The target is a DUF2835 domain-containing protein from Photobacterium, possibly a single domain of it: MRSFTFTINISYTLFLQHYSGATSSVVVLTDTGLKLQLPAVRLRGFLTHAGITGKFRVIVNSDNKFEAIERL

The starting design is a 94-residue minibinder: SPMIDYLRKKAQEFKDWAAANPDAPSKEAIARHLAVHKEMVQELARLQAEGGGEAAVKIKQVKQLMKDHLDVPFEFLDRAKEKAKARNKRGNNQ

The two are predicted to dock like this:
């Protein structure tokens, strides 16, 4: 299991555009400089009228599959 | 409040449009949704600047409208994805 932290500030409009796109994903920059592609559906629960803002932790398994995400 | 009644009507108009146009392009559905969303955000900001007890009641009402409005485009988008997956599978796993 590996974990990464990232800060995101994505607008409501931009999130809907990513959600509707072919990959249905959002690319985030982790605090260690790694770019990580996350399934947009996993971020949907954090969406408000103001978009998604805050600091998060994502956990991936040994196969680099998404396991969990939490707001910090 | 006349503005809250207006916003409720606009949200219902989008919901009715989405039900009537399930095959519309996702870009159009998003654009129609966002037009209503922007008006709700503008009214929320106006009420927050106004302040006071009467504004606080209206803020709760607008926030509830925004919450209810938020889910509608995702239902549309998720259904569109499922229809596309079903069409791409020629054989059935039965």
């Amino acid at each position: 299991m590996r974990s990464f932290t990232f800060t995101i500030n994505i607008s409501y409009t931009l999130f809907l555009q990513h959600y509707s796109g072919a990959t249905s994903s959002v690319v985030v920059l982790t605090d260690t400089g790694l770019k990580l592609q996350l399934p947009a559906v996993r971020l949907r629960g954090f969406l408000t009228h103001a978009g998604i803002t805050g600091k998060f932790r994502v956990i991936v398994n040994s196969d680099n599959k998404f396991e969990a995400i939490e707001r910090l | 409040s006349p503005m809250i009644d207006y916003l409720r009507k606009k949200a219902q108009e989008f919901k009715d449009w989405a039900a009537a146009n399930p095959d519309a392009p996702s870009k159009e559905a998003i654009a129609r949704h966002l037009a209503v969303h922007k008006e709700m955000v503008q009214e929320l900001a106006r009420l927050q600047a106004e302040g006071g007890g009467e504004a606080a009641v209206k803020i709760k009402q607008v926030k509830q409208l925004m919450k209810d409005h938020l889910d509608v485009p995702f239902e549309f988008l998720d259904r569109a994805k499922e229809k596309a997956k079903a069409r791409n599978k020629r054989g059935n796993n039965q």

The target's site comprises helical residues Y12, T13, F15, L16, Q17, Y19, S20 and R44, with S24, L47 and H49 in loops. The binder faces it with helices 2 and 3. All structures and binding outcomes here are computed predictions, not measurements. Each design makes replacements in the best binder so far, called the parent, and is compared with it.

Should L44N+F74Y be considered a gain-of-binding variant? No, it is predicted to lose binding. In the parent, binder L44 rests against target H49, and binder F74 sits among target F15, L16, Y19, R44 and L47. Both replacements add polarity where hydrophobic side chains meet the target, which may be the cost, but the variant cannot be placed reliably and neither can be blamed alone.

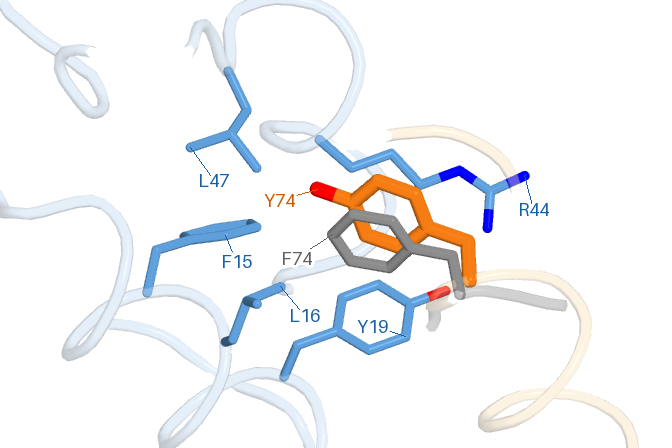
F74Y is shown with the old side chain in gray, the new one in orange, and target F15, L16, Y19, R44 and L47 in blue. In every panel, a dashed line is a polar contact in that particular model; the description keeps to bonds found in a majority of the models.

Is H33T likely to be harmful to binding? No, it is predicted to be neutral. The histidine on helix 2 lies against target Y12 and hydrogen bonds to it. Threonine keeps the packing without the bond, suggesting that the bond adds little. The parent stays.

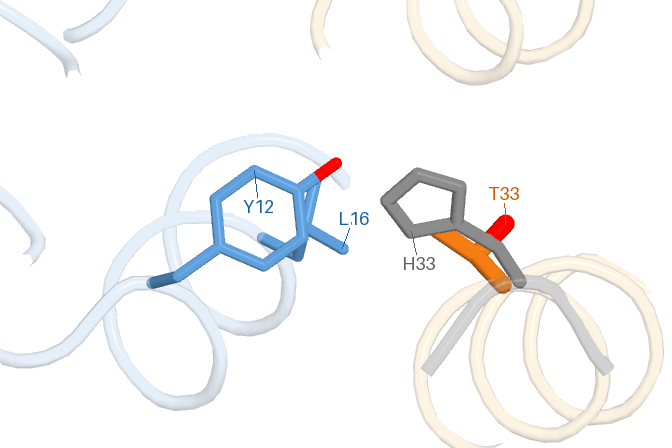
H33T is shown beside target Y12 and L16.

Is H37Y an upgrade over the parent for binding? No, it is a large predicted downgrade. This helix 2 histidine contacts target Y12 and H49 and hydrogen bonds to the latter's backbone. Tyrosine may be too long for the space, though there is no dependable model of its contacts.

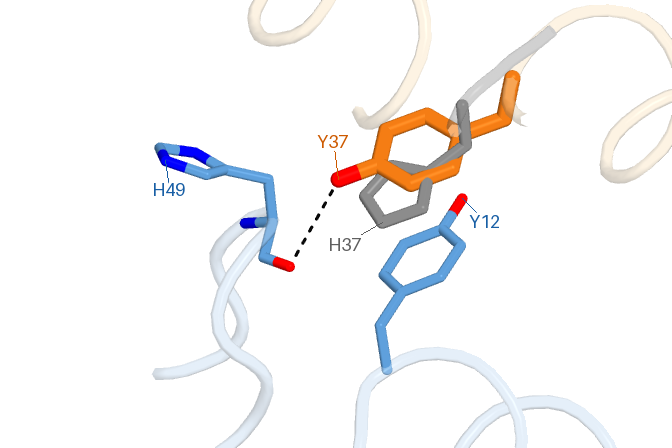
H37Y appears with target Y12 and H49.

Would F74D make the binder better? Probably not; it looks far worse in the prediction. A small, charged side chain replaces the helix 3 ring that covers a largely hydrophobic patch of the target. No trustworthy arrangement emerges, but losing that cover and burying a charge are both plausible penalties.

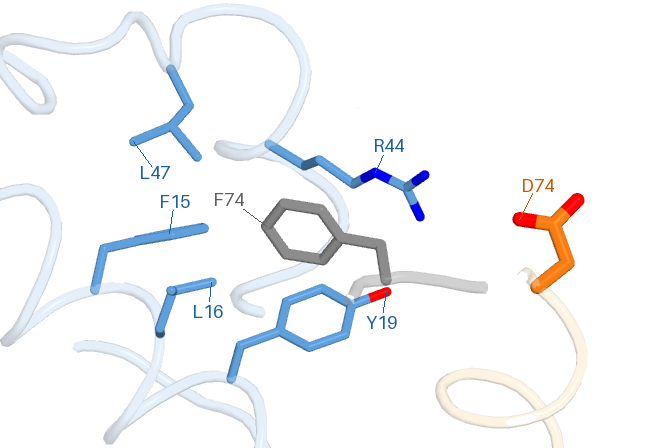
F74D is laid onto the parent's pose among target F15, L16, Y19, R44 and L47.

Is A18T+Q48E likely to gain or lose affinity for the target? It is predicted to gain affinity, and it becomes the parent. Neither position 18 on helix 1 nor position 48 on helix 2 touches the target consistently, before or after. The contacts do not explain the gain, and neither replacement can take the credit alone.

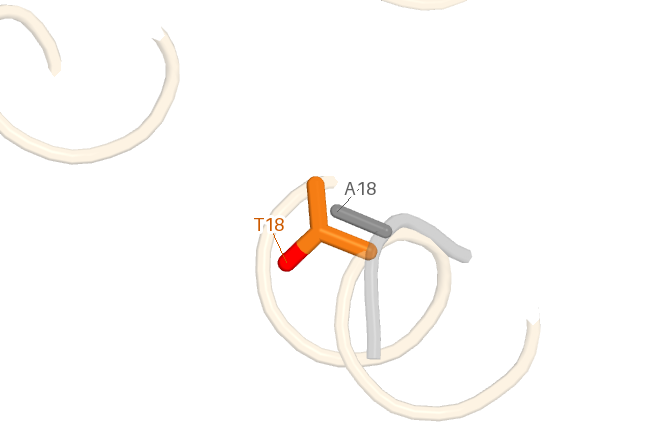
A18T is shown with no target residue near enough to draw.

Should P73L be considered a gain-of-binding variant? Yes, the predicted gain is large, and it joins A18T+Q48E in the parent. Proline makes no lasting contact, whereas leucine reaches target L16. Meanwhile, binder L34 lets go of target L16, and binder L70 of target T48. The new hydrophobic contact may outweigh those losses, and replacing proline may also steady helix 3 by restoring a backbone hydrogen bond donor.

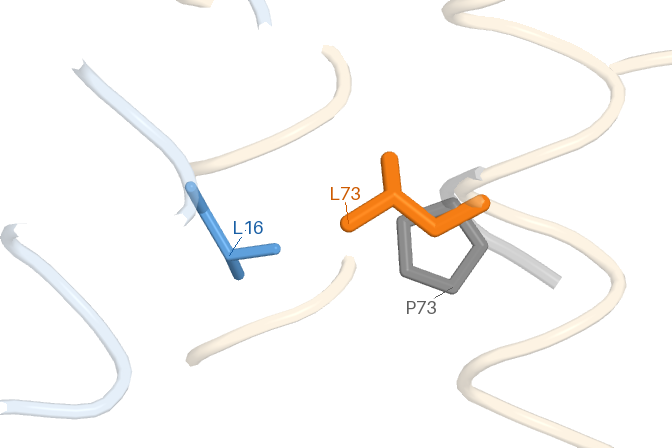
P73L is shown next to target L16.

Is L77K likely to be harmful to binding? Yes, it is predicted to be harmful. Leucine on helix 3 lies across target Y19 and S20, while lysine keeps Y19 and hydrogen bonds to its backbone. Binder I30 picks up target S20, but binder F74 loses target L16, and binder D78 and K81 lose their hydrogen bonds to target Y19 and S24. The new bond apparently cannot repay the disturbance around it.

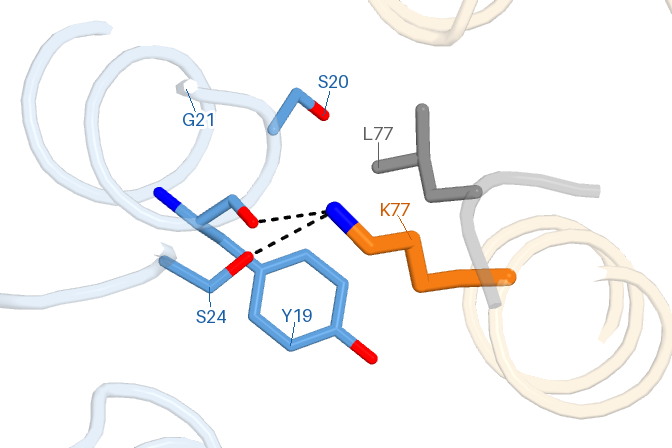
L77K appears with target Y19, S20, G21 and S24.

Is F74S+K81L an upgrade over the parent? No, it is a predicted downgrade. Serine only grazes target R44, and leucine trades the lysine's contacts with target Y19 and S24 for A22. The binder shifts: its K63 meets target H49, its L77 exchanges target S20 for R44, and its D78 loses the hydrogen bond to target Y19. Losing the ring may drive this, though the replacements are not separated.

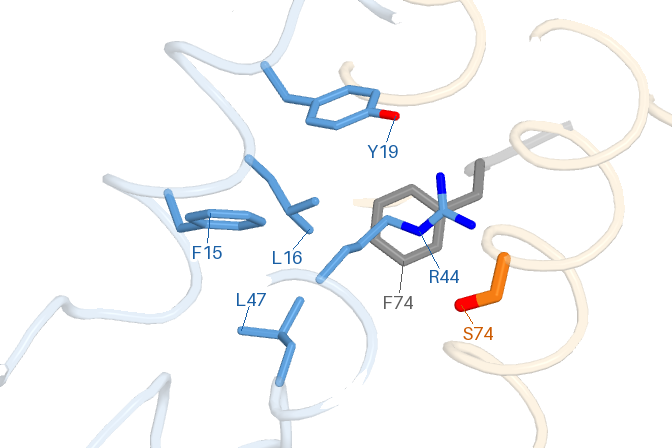
F74S is shown among target F15, L16, Y19, R44 and L47.

Would I30Y make the binder better? Probably not; its modelled binding looks worse. Tyrosine on helix 2 keeps the isoleucine's contact with target L16 and adds a hydrogen bond to the backbone of target T13. These contacts do not account for the decline, though the bulkier ring may fit awkwardly.

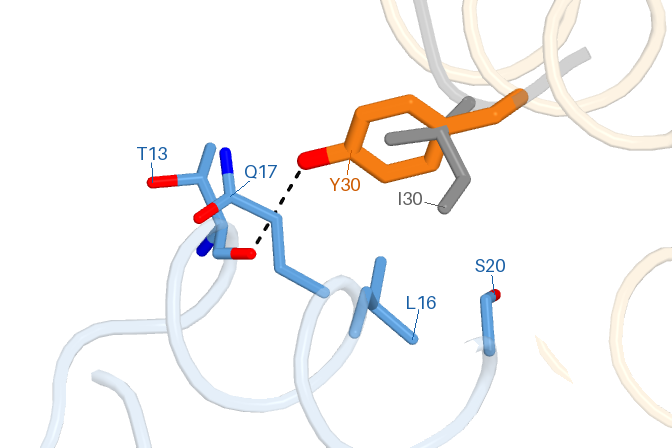
I30Y appears with target T13, L16, Q17 and S20.

Is H37F+F74P likely to gain or lose affinity? It is predicted to lose a great deal, and the complex cannot be modelled with confidence. Phenylalanine removes the histidine's polar nitrogens beside target Y12 and H49. Proline removes the ring that meets target L16, Y19, R44 and L47, and may kink helix 3. Either or both could be responsible.

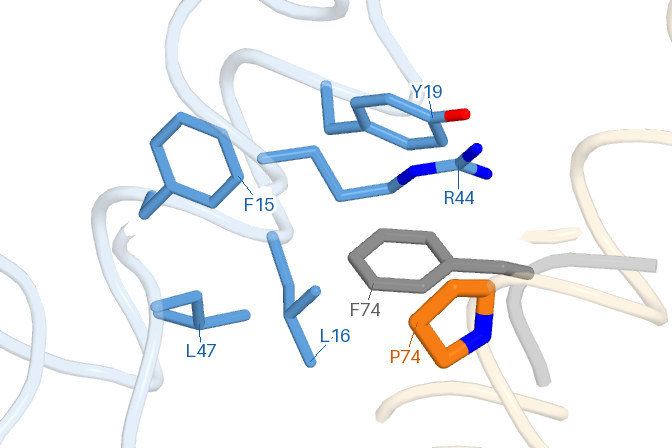
F74P is drawn with target F15, L16, Y19, R44 and L47.

Should V41L be considered a gain-of-binding variant? No, predicted binding is about the same, so the parent stays. Valine on helix 2 only brushes target H49, and the longer leucine settles against it. Binder H37, L44 and M66 already contact that residue, so further packing may have little to add.

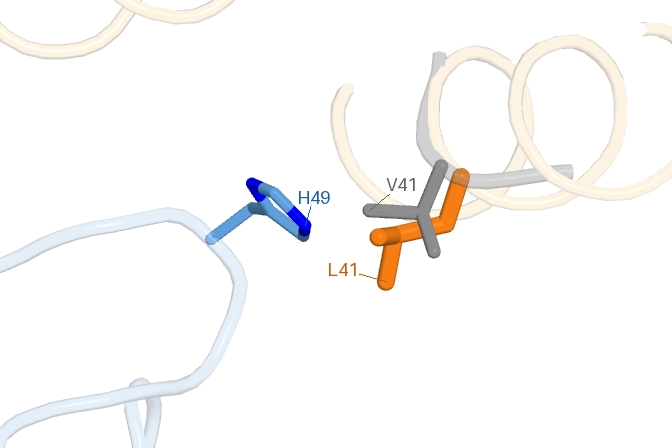
V41L is shown beside target H49.

Is A29V+L70E likely to be harmful to binding? No, it is expected to be neutral, and it is not carried forward. Position 29 on helix 2 has no regular target contact either way. On helix 3, leucine nestles against target Y12 and L47, which glutamate merely skims. That packing seems dispensable, unless A29V offsets its loss.

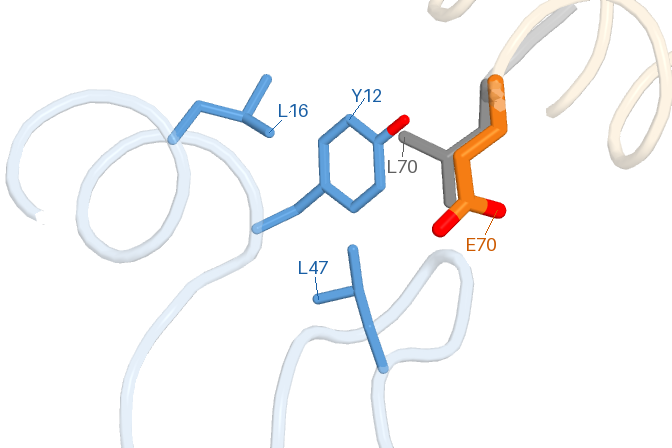
L70E appears with target Y12, L16 and L47.

Is F74M an upgrade over the parent for binding? No, it is a computed downgrade. Methionine retains target L16, Y19 and R44 but misses L47. Hydrophobicity alone seems insufficient: a flexible chain probably fills this patch less well than a broad, rigid ring.

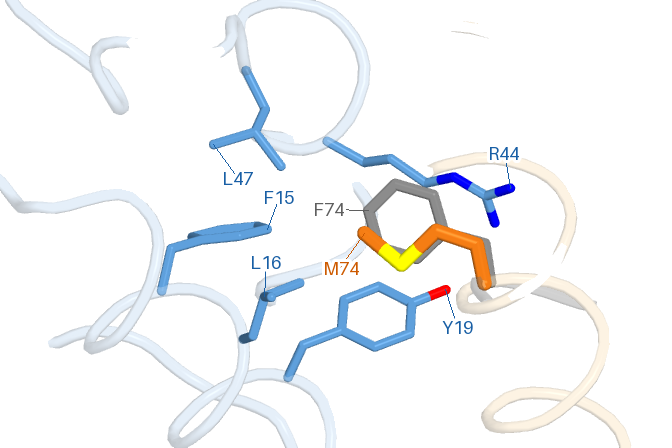
F74M is shown among target F15, L16, Y19, R44 and L47.

Would F74D make the binder better now that the parent carries A18T+Q48E+P73L? Probably not; the prediction again looks far worse. Aspartate forms a salt bridge with target R44 but gives up all the ring's packing, and binder D78 and K81 lose their hydrogen bonds to target Y19 and S24. A charge pair appears to be a poor substitute for hydrophobic cover here.

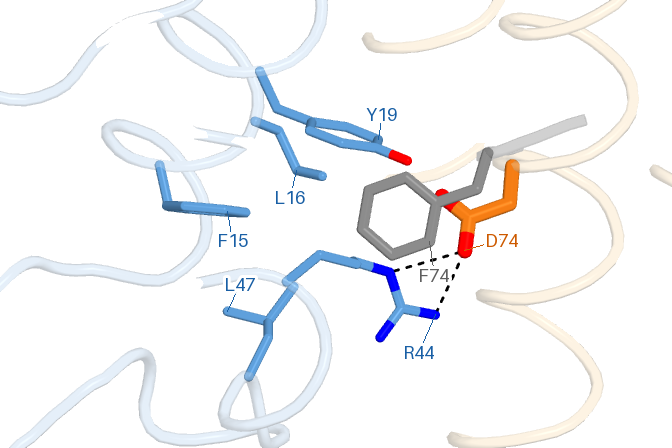
F74D appears with target F15, L16, Y19, R44 and L47.

Is F74L+L77T likely to gain or lose affinity? It is predicted to lose affinity heavily. Leucine at 74 holds target Y19 and R44 but not L16 or L47. Threonine at 77 still touches target Y19 and S20, though it offers less nonpolar surface. The lost contacts point toward position 74, but both replacements may contribute.

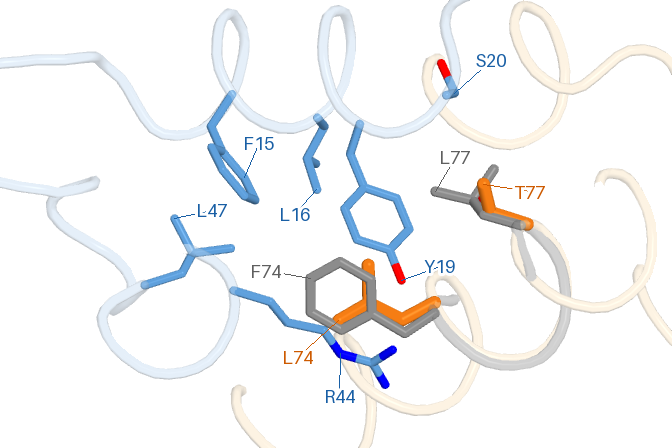
F74L+L77T is drawn with target F15, L16, Y19, S20, R44 and L47.

Should K81S be considered a gain-of-binding variant? No, the predicted effect is neutral, and the parent is kept. Lysine on helix 3 leans on target Y19 and hydrogen bonds to target S24, and serine sustains neither contact. Restraining a long, flexible lysine may cost about as much as those contacts return.

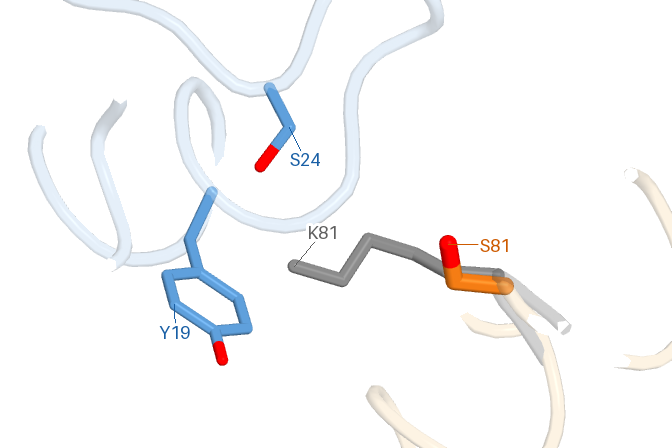
K81S is shown near target Y19 and S24.

Is L34Q+L70I likely to be harmful to binding? Yes, it is expected to be harmful. Glutamine on helix 2 stays against target Y12 but swaps packing with target T13 for a hydrogen bond. Isoleucine at 70 keeps target L47 and moves from Y12 to L16. The tolerance of A29V+L70E hints that polarity at 34 is the problem, but this design does not isolate it.

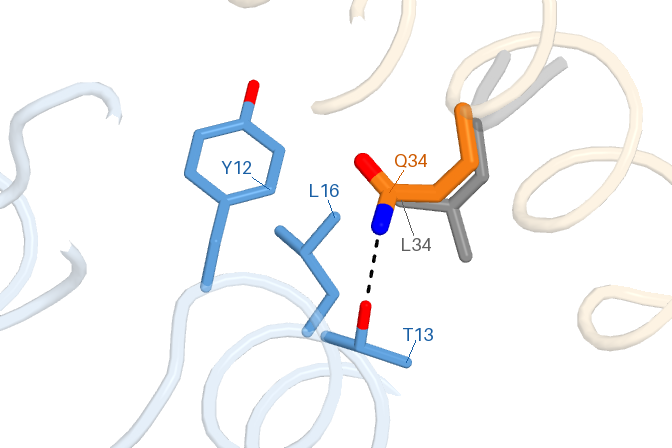
L34Q appears with target Y12, T13 and L16.

Is F74E an upgrade over the parent? No, it is a steep predicted downgrade. Glutamate touches target Y19 and R44 and forms a salt bridge with the latter, while binder D78 loses its own bridge to that arginine. The design seems merely to exchange one salt bridge for another while abandoning the ring's contacts with target L16 and L47.

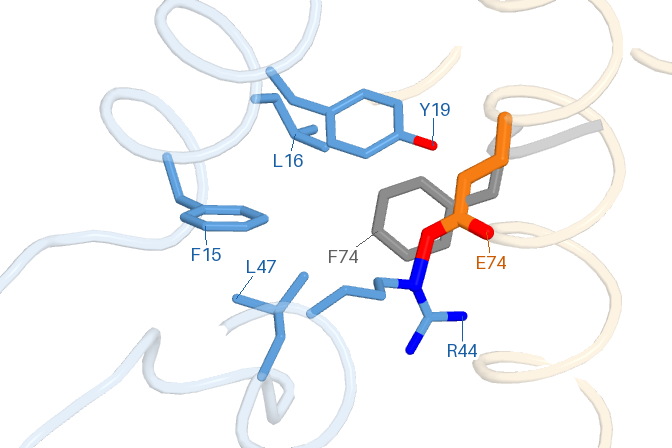
F74E is shown among target F15, L16, Y19, R44 and L47.

Would F74H make the binder better? Probably not; its predicted binding looks worse. Histidine preserves contact with target Y19 and R44 but loses L16 and L47. Although aromatic, its ring is probably too small and polar to suit those leucines.

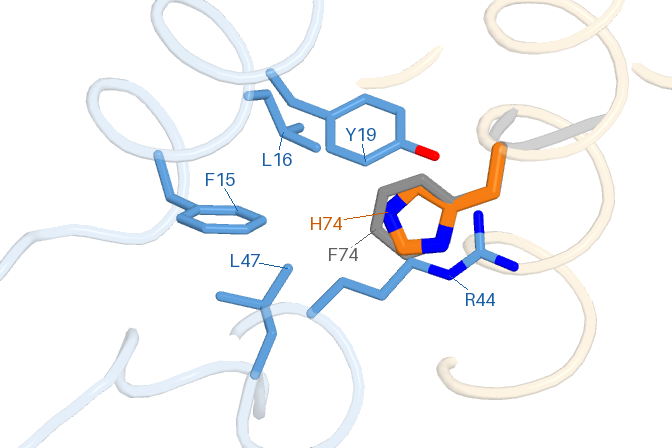
F74H is drawn with target F15, L16, Y19, R44 and L47.

The best design overall carries A18T+Q48E+P73L, has a confidently modelled interface, and is predicted to bind far better than the start: SPMIDYLRKKAQEFKDWTAANPDAPSKEAIARHLAVHKEMVQELARLEAEGGGEAAVKIKQVKQLMKDHLDVLFEFLDRAKEKAKARNKRGNNQ

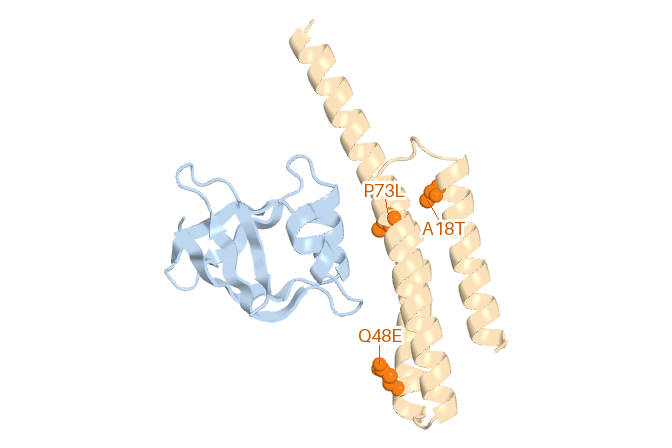
The final complex shows the target in pale blue and the binder in pale orange, with the side chains of A18T+Q48E+P73L as orange spheres.

The predictions favor a binder that covers target L16, Y19 and L47 with well-fitted hydrophobic side chains from helix 3. Position 74 wants phenylalanine, since every design that replaces it fares worse, alone or in combination. Leucine at 73 is strongly favored over proline, and leucine at 77 is preferred to lysine. Beside them, binder D78 pairs with target R44 and hydrogen bonds to target Y19, though its own importance is untested.

On helix 2, facing target Y12, T13, L16 and H49, the predictions favor histidine at 37, isoleucine at 30 and, less certainly, leucine at 34. Binder T18 and E48 help as a pair, for reasons the contacts leave open. Positions 33, 41 and 81 accept the replacements tried, as do 29 and 70 in A29V+L70E. The changes to avoid are an acid at 74, tyrosine at 30 or 37, and new hydrogen bonds or salt bridges bought at the expense of hydrophobic fit.